The target is the ribosomal-processing cysteine protease Prp from an unclassified Dehalobacter, possibly a single domain of it, with the sequence: MIKVSVSNNGFSVHGHANFKPYGEDIVCSAVSAITQSIANGLYKFCDASYASHEGLLAVYVSNPDDCCKALLFSLRYGLQQIQKEFPEYLSLTEVWDCA

The starting binder is a nanobody (VHH) of 126 residues: QVQLVESGGGLVQAGGSLRLSCAASGNISSLYVTGWYRQTPGSQRELVATILSGDRIFAGNTNYVDSVKGRFTISGDNAKNTVYLQMSSLKPEDTAVYYCNLLDFQKEPPANDSYWGQGTQVTVSS

Computed backbone of the complex, before any changes:
């Protein structure tokens, strides 16, 4: 199961599987595509930093403005659609936007 | 350079508890990820738990592999640059060398700097 947390200050993705059943491969690809797209937007338009290691991606946004929050909100919406379709493969947690 | 020192391992009976510590020193960035990994001989290291640590902490900052969820707790003391793994309800299959890993946040790719401790042995007897 892939676990994603999203807030106004960034997001994290855990549980990258190296070998997966067919259904997990589709979900892993969809999550990777949307999280990488949003991460690239955050890198370009926000004061963002990242940490990446096997099985983990974390992106932190310092002092997010409305543009940064809109990117993270869009990430949340996209992940909610994936979770609705594949609830056994994706866990989505919304977290508070305060420190 | 960052140095990591694990401690707290040892021999314990099944159902018992241990608390592992990972103390970090050196030039640590303001935001980082600390992870506990474990390894048995002949296997690859397995991620056990992670915590996002540093000057800024956001909710959802901890994660666990399913096999330890509800039994292990990762926590941090940012003032001491120390991360703890509280292990409860230990099983013989938890027997492994436990490694601490620190991964700094960076603003530019390439790969993040990653640092490893020497490891601490945990042995759970039946």

The site considered here is made mostly of target strands, including the stretches from Lys3 to His14 and from Ala48 to Tyr60, bordered by the helical Tyr43 and loop residues such as Asp47 and Asp97. Numbering runs sequentially along each chain and follows no antibody scheme. All structures and binding effects are computed estimates that only experiments could confirm. Each design is made from, and compared with, the best binder so far, called the template. The first template is the starting nanobody, which the modelling cannot place reliably on the target.

The first design changes the binder's CDR3 with L103W and Q106D, at positions that have no assignable contacts. Calculations indicate that the pair disfavors complex formation. The larger aromatic and the added negative charge leave the pose uncertain, so no contact explains the loss.

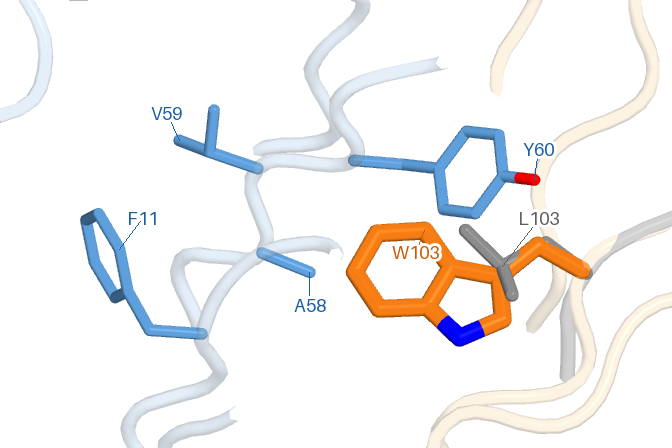
L103W near target Phe11, Ala58, Val59 and Tyr60, with the old binder laid onto the new pose, the old side chain in gray, the new one in orange and target residues in blue. Throughout, dashed lines are the polar contacts of just the one model drawn; the text counts only contacts that most of the models share.

L103Y and F105W enlarge two hydrophobic CDR3 side chains, again without known partners. Compared with the template, they produce looser predicted binding. The extra aromatic surface brings no dependable pose.

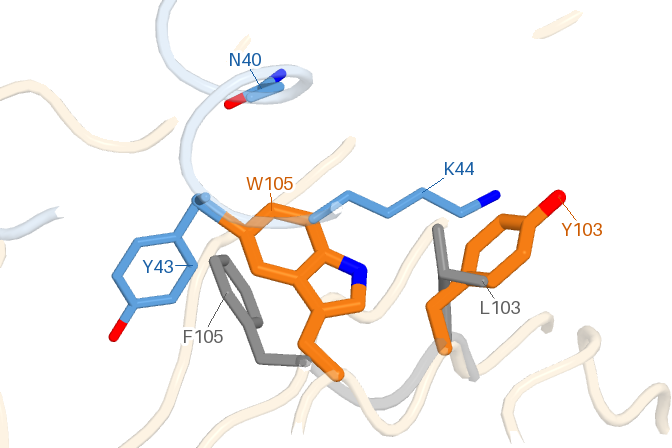
F105W and L103Y near target Asn40, Tyr43 and Lys44, with the old binder laid onto the new pose.

The next design makes L103M and N112Y in the same unplaced loop. The computed outcome is a decline in binding. The binder's position remains unresolved, and the effects of the flexible methionine and the bulky tyrosine cannot be separated.

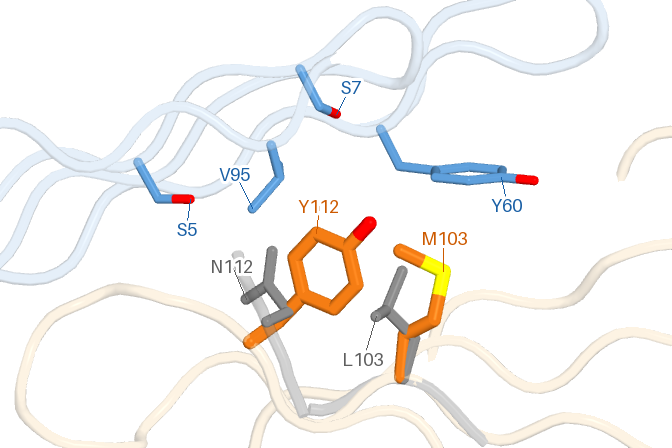
L103M and N112Y near target Ser5, Ser7, Tyr60 and Val95, with the old binder laid onto the new pose.

P109M removes a backbone-restraining proline, with no established contacts, from CDR3. With it introduced, predicted affinity holds steady. The pose is still uncertain, and the change is set aside.

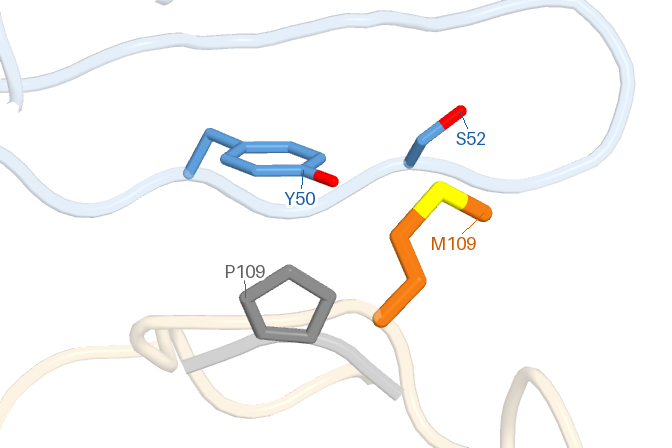
P109M with target Tyr50 and Ser52.

V33M lengthens a CDR1 side chain while Q106N shortens one in CDR3, neither having a defined partner. Calculations indicate that the combination works against complex formation. There is still no trustworthy interface from which to read a cause, and the starting binder remains the template.

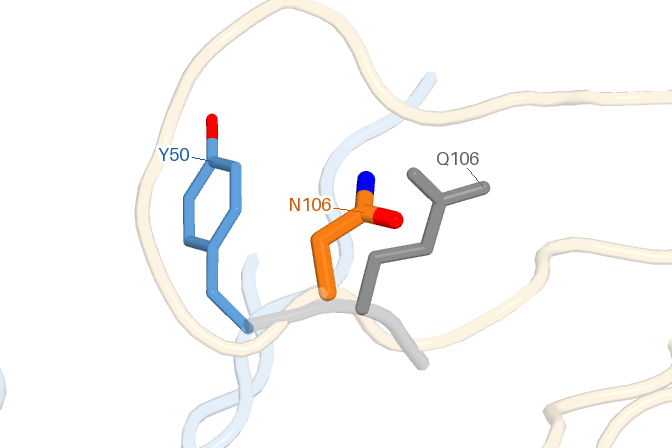
Q106N with target Tyr50.

R56T in CDR2 and E108P in CDR3 each remove a charge from the unplaced binder. Relative to the template, they produce tighter predicted binding, and a credible pose emerges. Binder Pro108 rests against target Tyr43 and Tyr50, whereas Thr56 makes no lasting contact. A proline ring stacks well on aromatic faces and restricts its loop, so it plausibly suits this tyrosine pair better than glutamate, although neither change is tested alone. This design becomes the template.

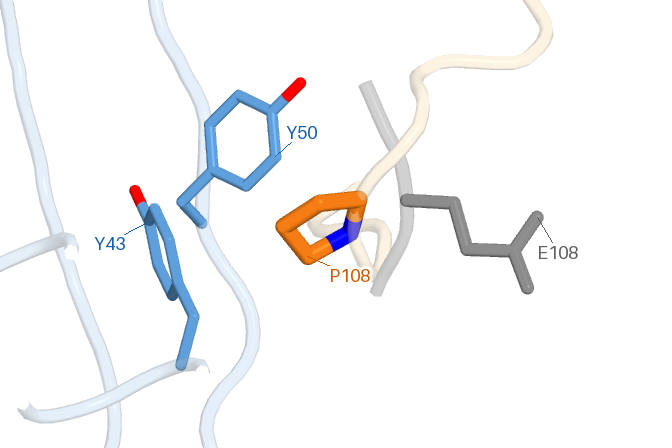
E108P with target Tyr43 and Tyr50.

The following design combines L52F and P108T. Binder Leu52, in CDR2, only grazes target Ser12, His14, Leu56 and Ala58, while Pro108 lies on the two tyrosines. The predicted result is a decline. Phe52 packs against Ser12, His14 and Ala58, but Thr108 keeps just a faint contact with Tyr50. Binder Tyr37 and Thr50 gain hydrogen bonds, while those from binder Asn61 to target Ser12 and from the binder's Thr62 backbone to target Lys3 disappear. Filling one space may have disturbed its surroundings, or the lost tyrosine packing may be the greater cost.

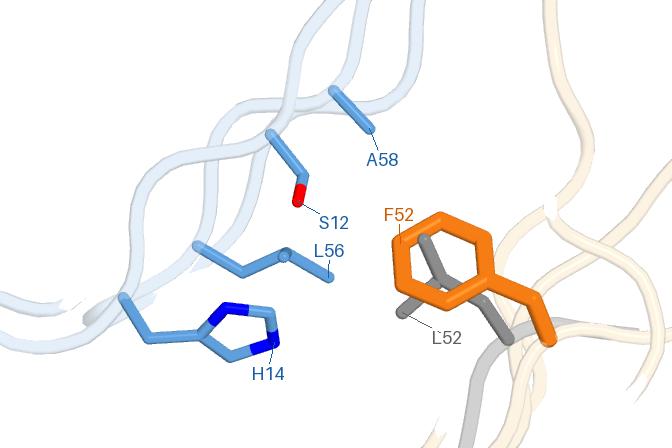
L52F with target Ser12, His14, Leu56 and Ala58.

Q106S and P110G both alter CDR3, where Gln106 forms a backbone-to-backbone hydrogen bond with target Tyr50 and Pro110 brushes the same residue. With these introduced, predicted affinity falls sharply, and the pose is no longer reliable. Serine can make the same backbone bond, so a reasonable suspicion is that exchanging rigid proline for glycine loosens the loop.

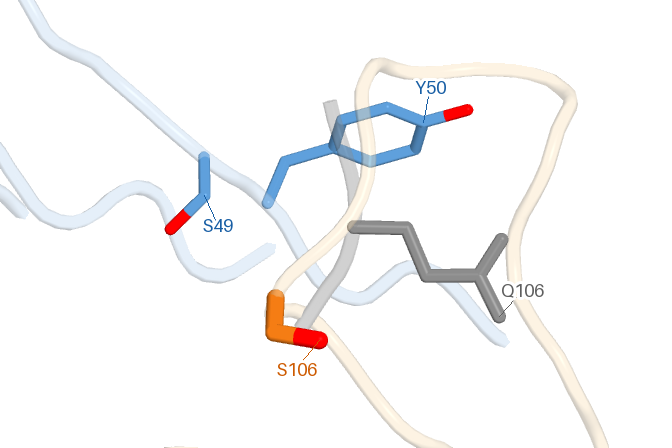
Q106S near target Ser49 and Tyr50, with the variant laid onto the template's pose.

D104P replaces a CDR3 aspartate that only skims target Tyr50 and Ala51. Calculations indicate that it favors complex formation. Pro104 touches those residues just as lightly; elsewhere, binder Gln106 now packs against Tyr50 and the bond from binder Thr62 to target Lys3 is lost. Direct contact hardly explains the gain, which may come from holding the loop in a suitable shape or from removing a charge beside the interface. The change is carried into the template.

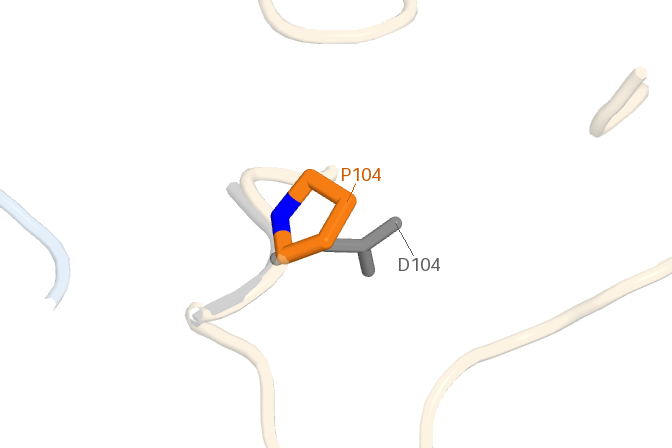
D104P, with no target residue close enough to be drawn.

L31T and L52S put small polar residues in place of two binder leucines, Leu31 of CDR1 lying against target Tyr60 and Leu52 now against target Leu56. Compared with the template, they produce far looser predicted binding. The binder loses its defined pose, which suggests that at least one of these hydrophobic contacts is needed to seat it.

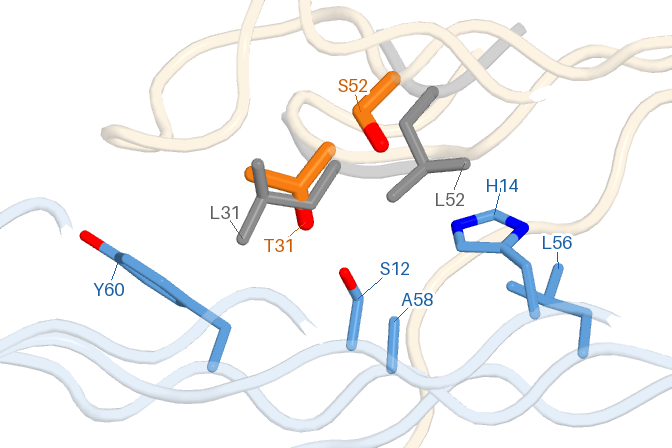
L52S and L31T with target Ser12, His14, Leu56, Ala58 and Tyr60.

L103M is next made alone, at a binder position that covers target Ala51, Ser52 and His53. The computed outcome is a decline in binding. Methionine reaches the same residues, so the contacts do not account for the difference. Branched leucine may fit the strand more closely, with less flexibility to lose on binding.

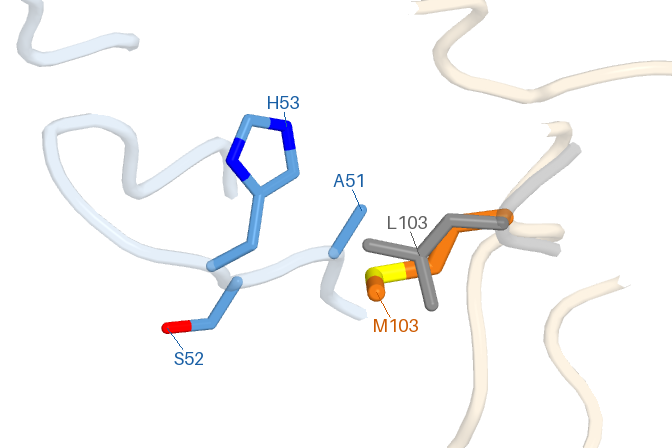
L103M with target Ala51, Ser52 and His53.

D55G removes a CDR2 side chain with no persistent contact, and Q106S shortens the glutamine that packs on target Tyr50 and bonds to its backbone. With both introduced, predicted affinity is essentially unchanged, and the template stays. Ser106 keeps the backbone bond but not the packing, while binder Ile57 gains contact with target Ser7 and binder Asn112 with Tyr50. The tolerance of serine here points toward P110G as the cause of the earlier collapse, although the template and the accompanying change differ.

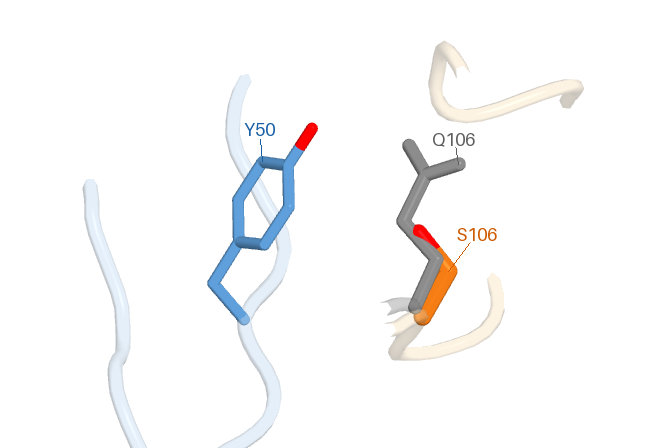
Q106S with target Tyr50.

V33A and F105L shrink two hydrophobic binder residues. Val33 sits against target Leu56, and Phe105 spans target Ser49, Tyr50, Ala51, Ala58 and Tyr60. Calculations indicate that the pair strongly disfavors complex formation. The pose shifts: Ala33 meets target His53 instead, Leu105 no longer reaches Ala58 or Tyr60, and binder Leu31 and Ile57 also leave Tyr60. The phenyl ring probably bridges neighboring strands in a way leucine cannot, though the smaller residue at position 33 may share responsibility.

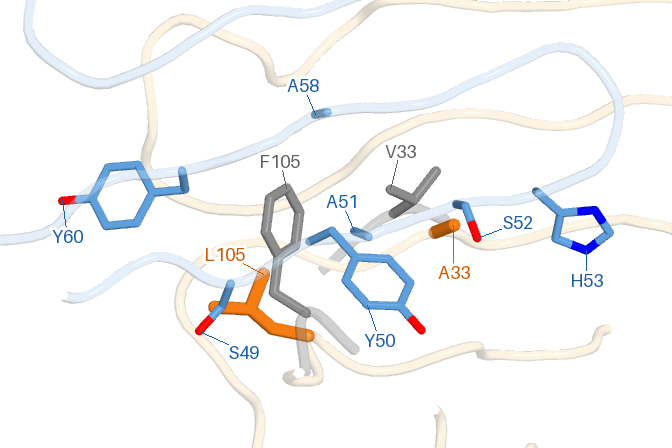
F105L and V33A with target Ser49, Tyr50, Ala51, Ser52, His53, Ala58 and Tyr60.

F58N and L103N place amides where CDR2's Phe58 packs against target Tyr60 and CDR3's Leu103 covers target Ala51 to His53. Against the template, they produce much looser predicted binding. Asn58 has no stable partner, and binder Ile57 also loses Tyr60. Asn103 still touches Ala51 and His53 and bonds to the target's Ser52 backbone, while binder Tyr37 and Asn63 bond to target His53 and His14, respectively. These hydrogen bonds apparently cannot repay the lost hydrophobic burial, perhaps because they merely replace bonds to water.

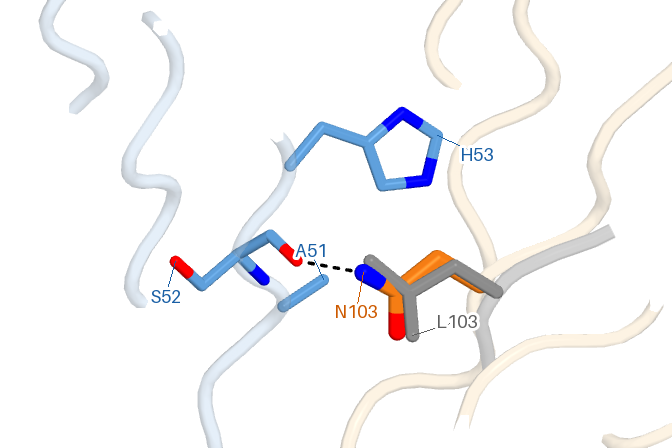
L103N with target Ala51, Ser52 and His53.

Q106I and P108F make CDR3 more hydrophobic where Gln106 engages target Tyr50 and Pro108 lies against target Tyr43 and Tyr50. The predicted effect is a decline in binding. Both new residues keep the same partners, and the backbone bond survives, so the contacts leave the result unexplained. Added hydrophobic bulk offers no evident advantage here.

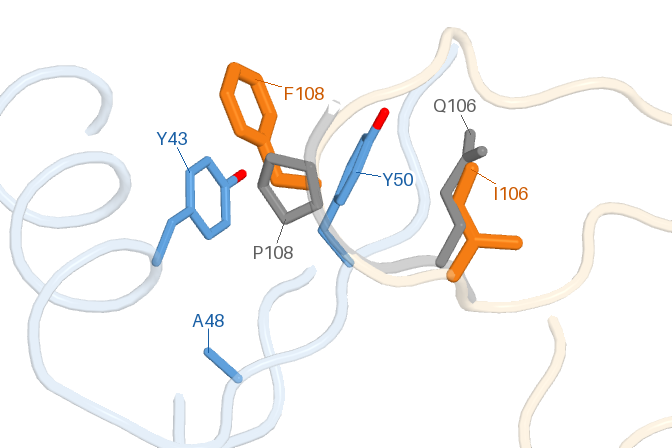
P108F and Q106I with target Tyr43, Ala48 and Tyr50.

D55N and T56R change adjacent CDR2 residues that lack lasting contacts, the latter restoring the original arginine. With these introduced, predicted affinity rises. Asn55 packs against target Tyr60 and hydrogen-bonds to it, while Arg56 just reaches target Asp97 and Ala99. A neutral amide may be easier to bury than a carboxylate, and the more positive loop may suit nearby Asp97, but the contributions are not separated. This design becomes the template. Its acceptance of arginine also suggests that E108P drove the earlier gain.

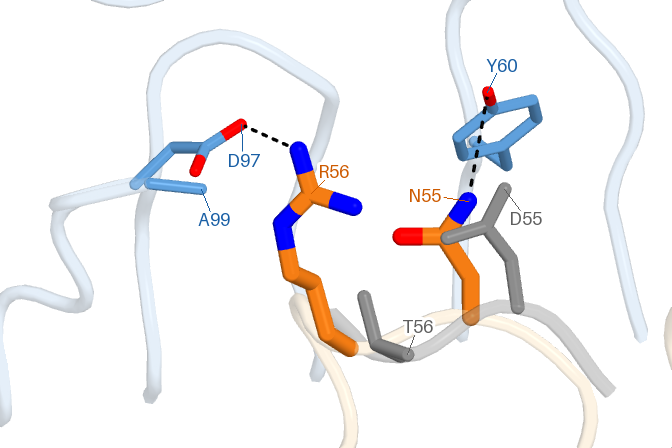
D55N and T56R with target Tyr60, Asp97 and Ala99.

P108I and N112V introduce branched hydrophobic residues into CDR3, where Pro108 rests on target Tyr43 and Tyr50 and Asn112 has no regular partner. Calculations indicate that the pair is neutral toward complex formation, so the template is retained. Ile108 packs against both tyrosines and Val112 remains unengaged. Position 108 therefore seems to accept a moderately sized nonpolar residue other than proline.

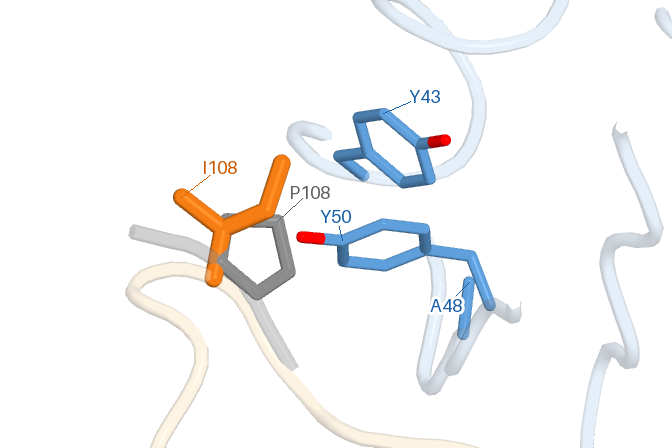
P108I with target Tyr43, Ala48 and Tyr50.

The best design overall differs from the start by D55N, D104P and E108P, and is predicted to bind far better, through a confidently modelled interface. Its sequence is: QVQLVESGGGLVQAGGSLRLSCAASGNISSLYVTGWYRQTPGSQRELVATILSGNRIFAGNTNYVDSVKGRFTISGDNAKNTVYLQMSSLKPEDTAVYYCNLLPFQKPPPANDSYWGQGTQVTVSS

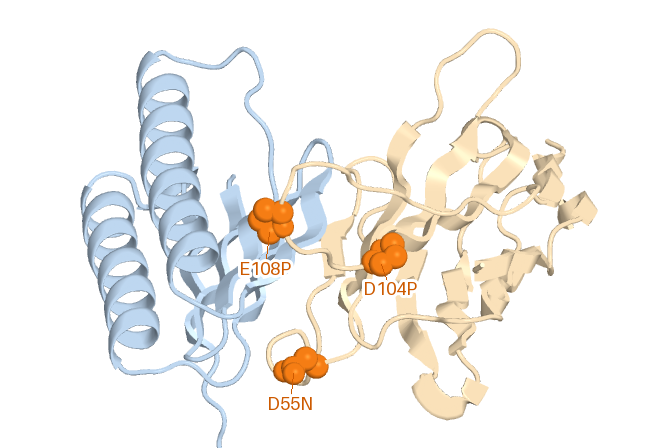
The whole final complex, with the target in pale blue, the binder in pale orange and the side chains that differ from the start as orange spheres.

The predictions favor a binder whose CDR3 lies along the target strand from Ser49 to His53. That loop does best with leucine at 103, phenylalanine at 105 reaching across to target Ala58, Val59 and Tyr60, and proline or isoleucine at 108 against target Tyr43 and Tyr50. Position 106 supplies a backbone bond to Tyr50 and can tolerate a smaller side chain, while binder Lys107 forms a salt bridge with target Asp47. Proline is favored at 104 and probably worth keeping at 110.

Beyond CDR3, the models favor surrounding target Tyr60 with the binder's hydrophobic Leu31, Ile57 and Phe58 and a hydrogen-bonding Asn55, and covering target Leu56 with binder Val33 and Leu52. Framework residues Asn61, Thr62 and Asn63 add polar contacts with target Lys3, Ser12 and His14. Although most positions were changed in pairs or not at all, the predictions argue against shrinking the hydrophobic residues or making them polar, adding aromatic bulk for its own sake, making CDR3 more flexible, or restoring the acidic residues at 55, 104 and 108.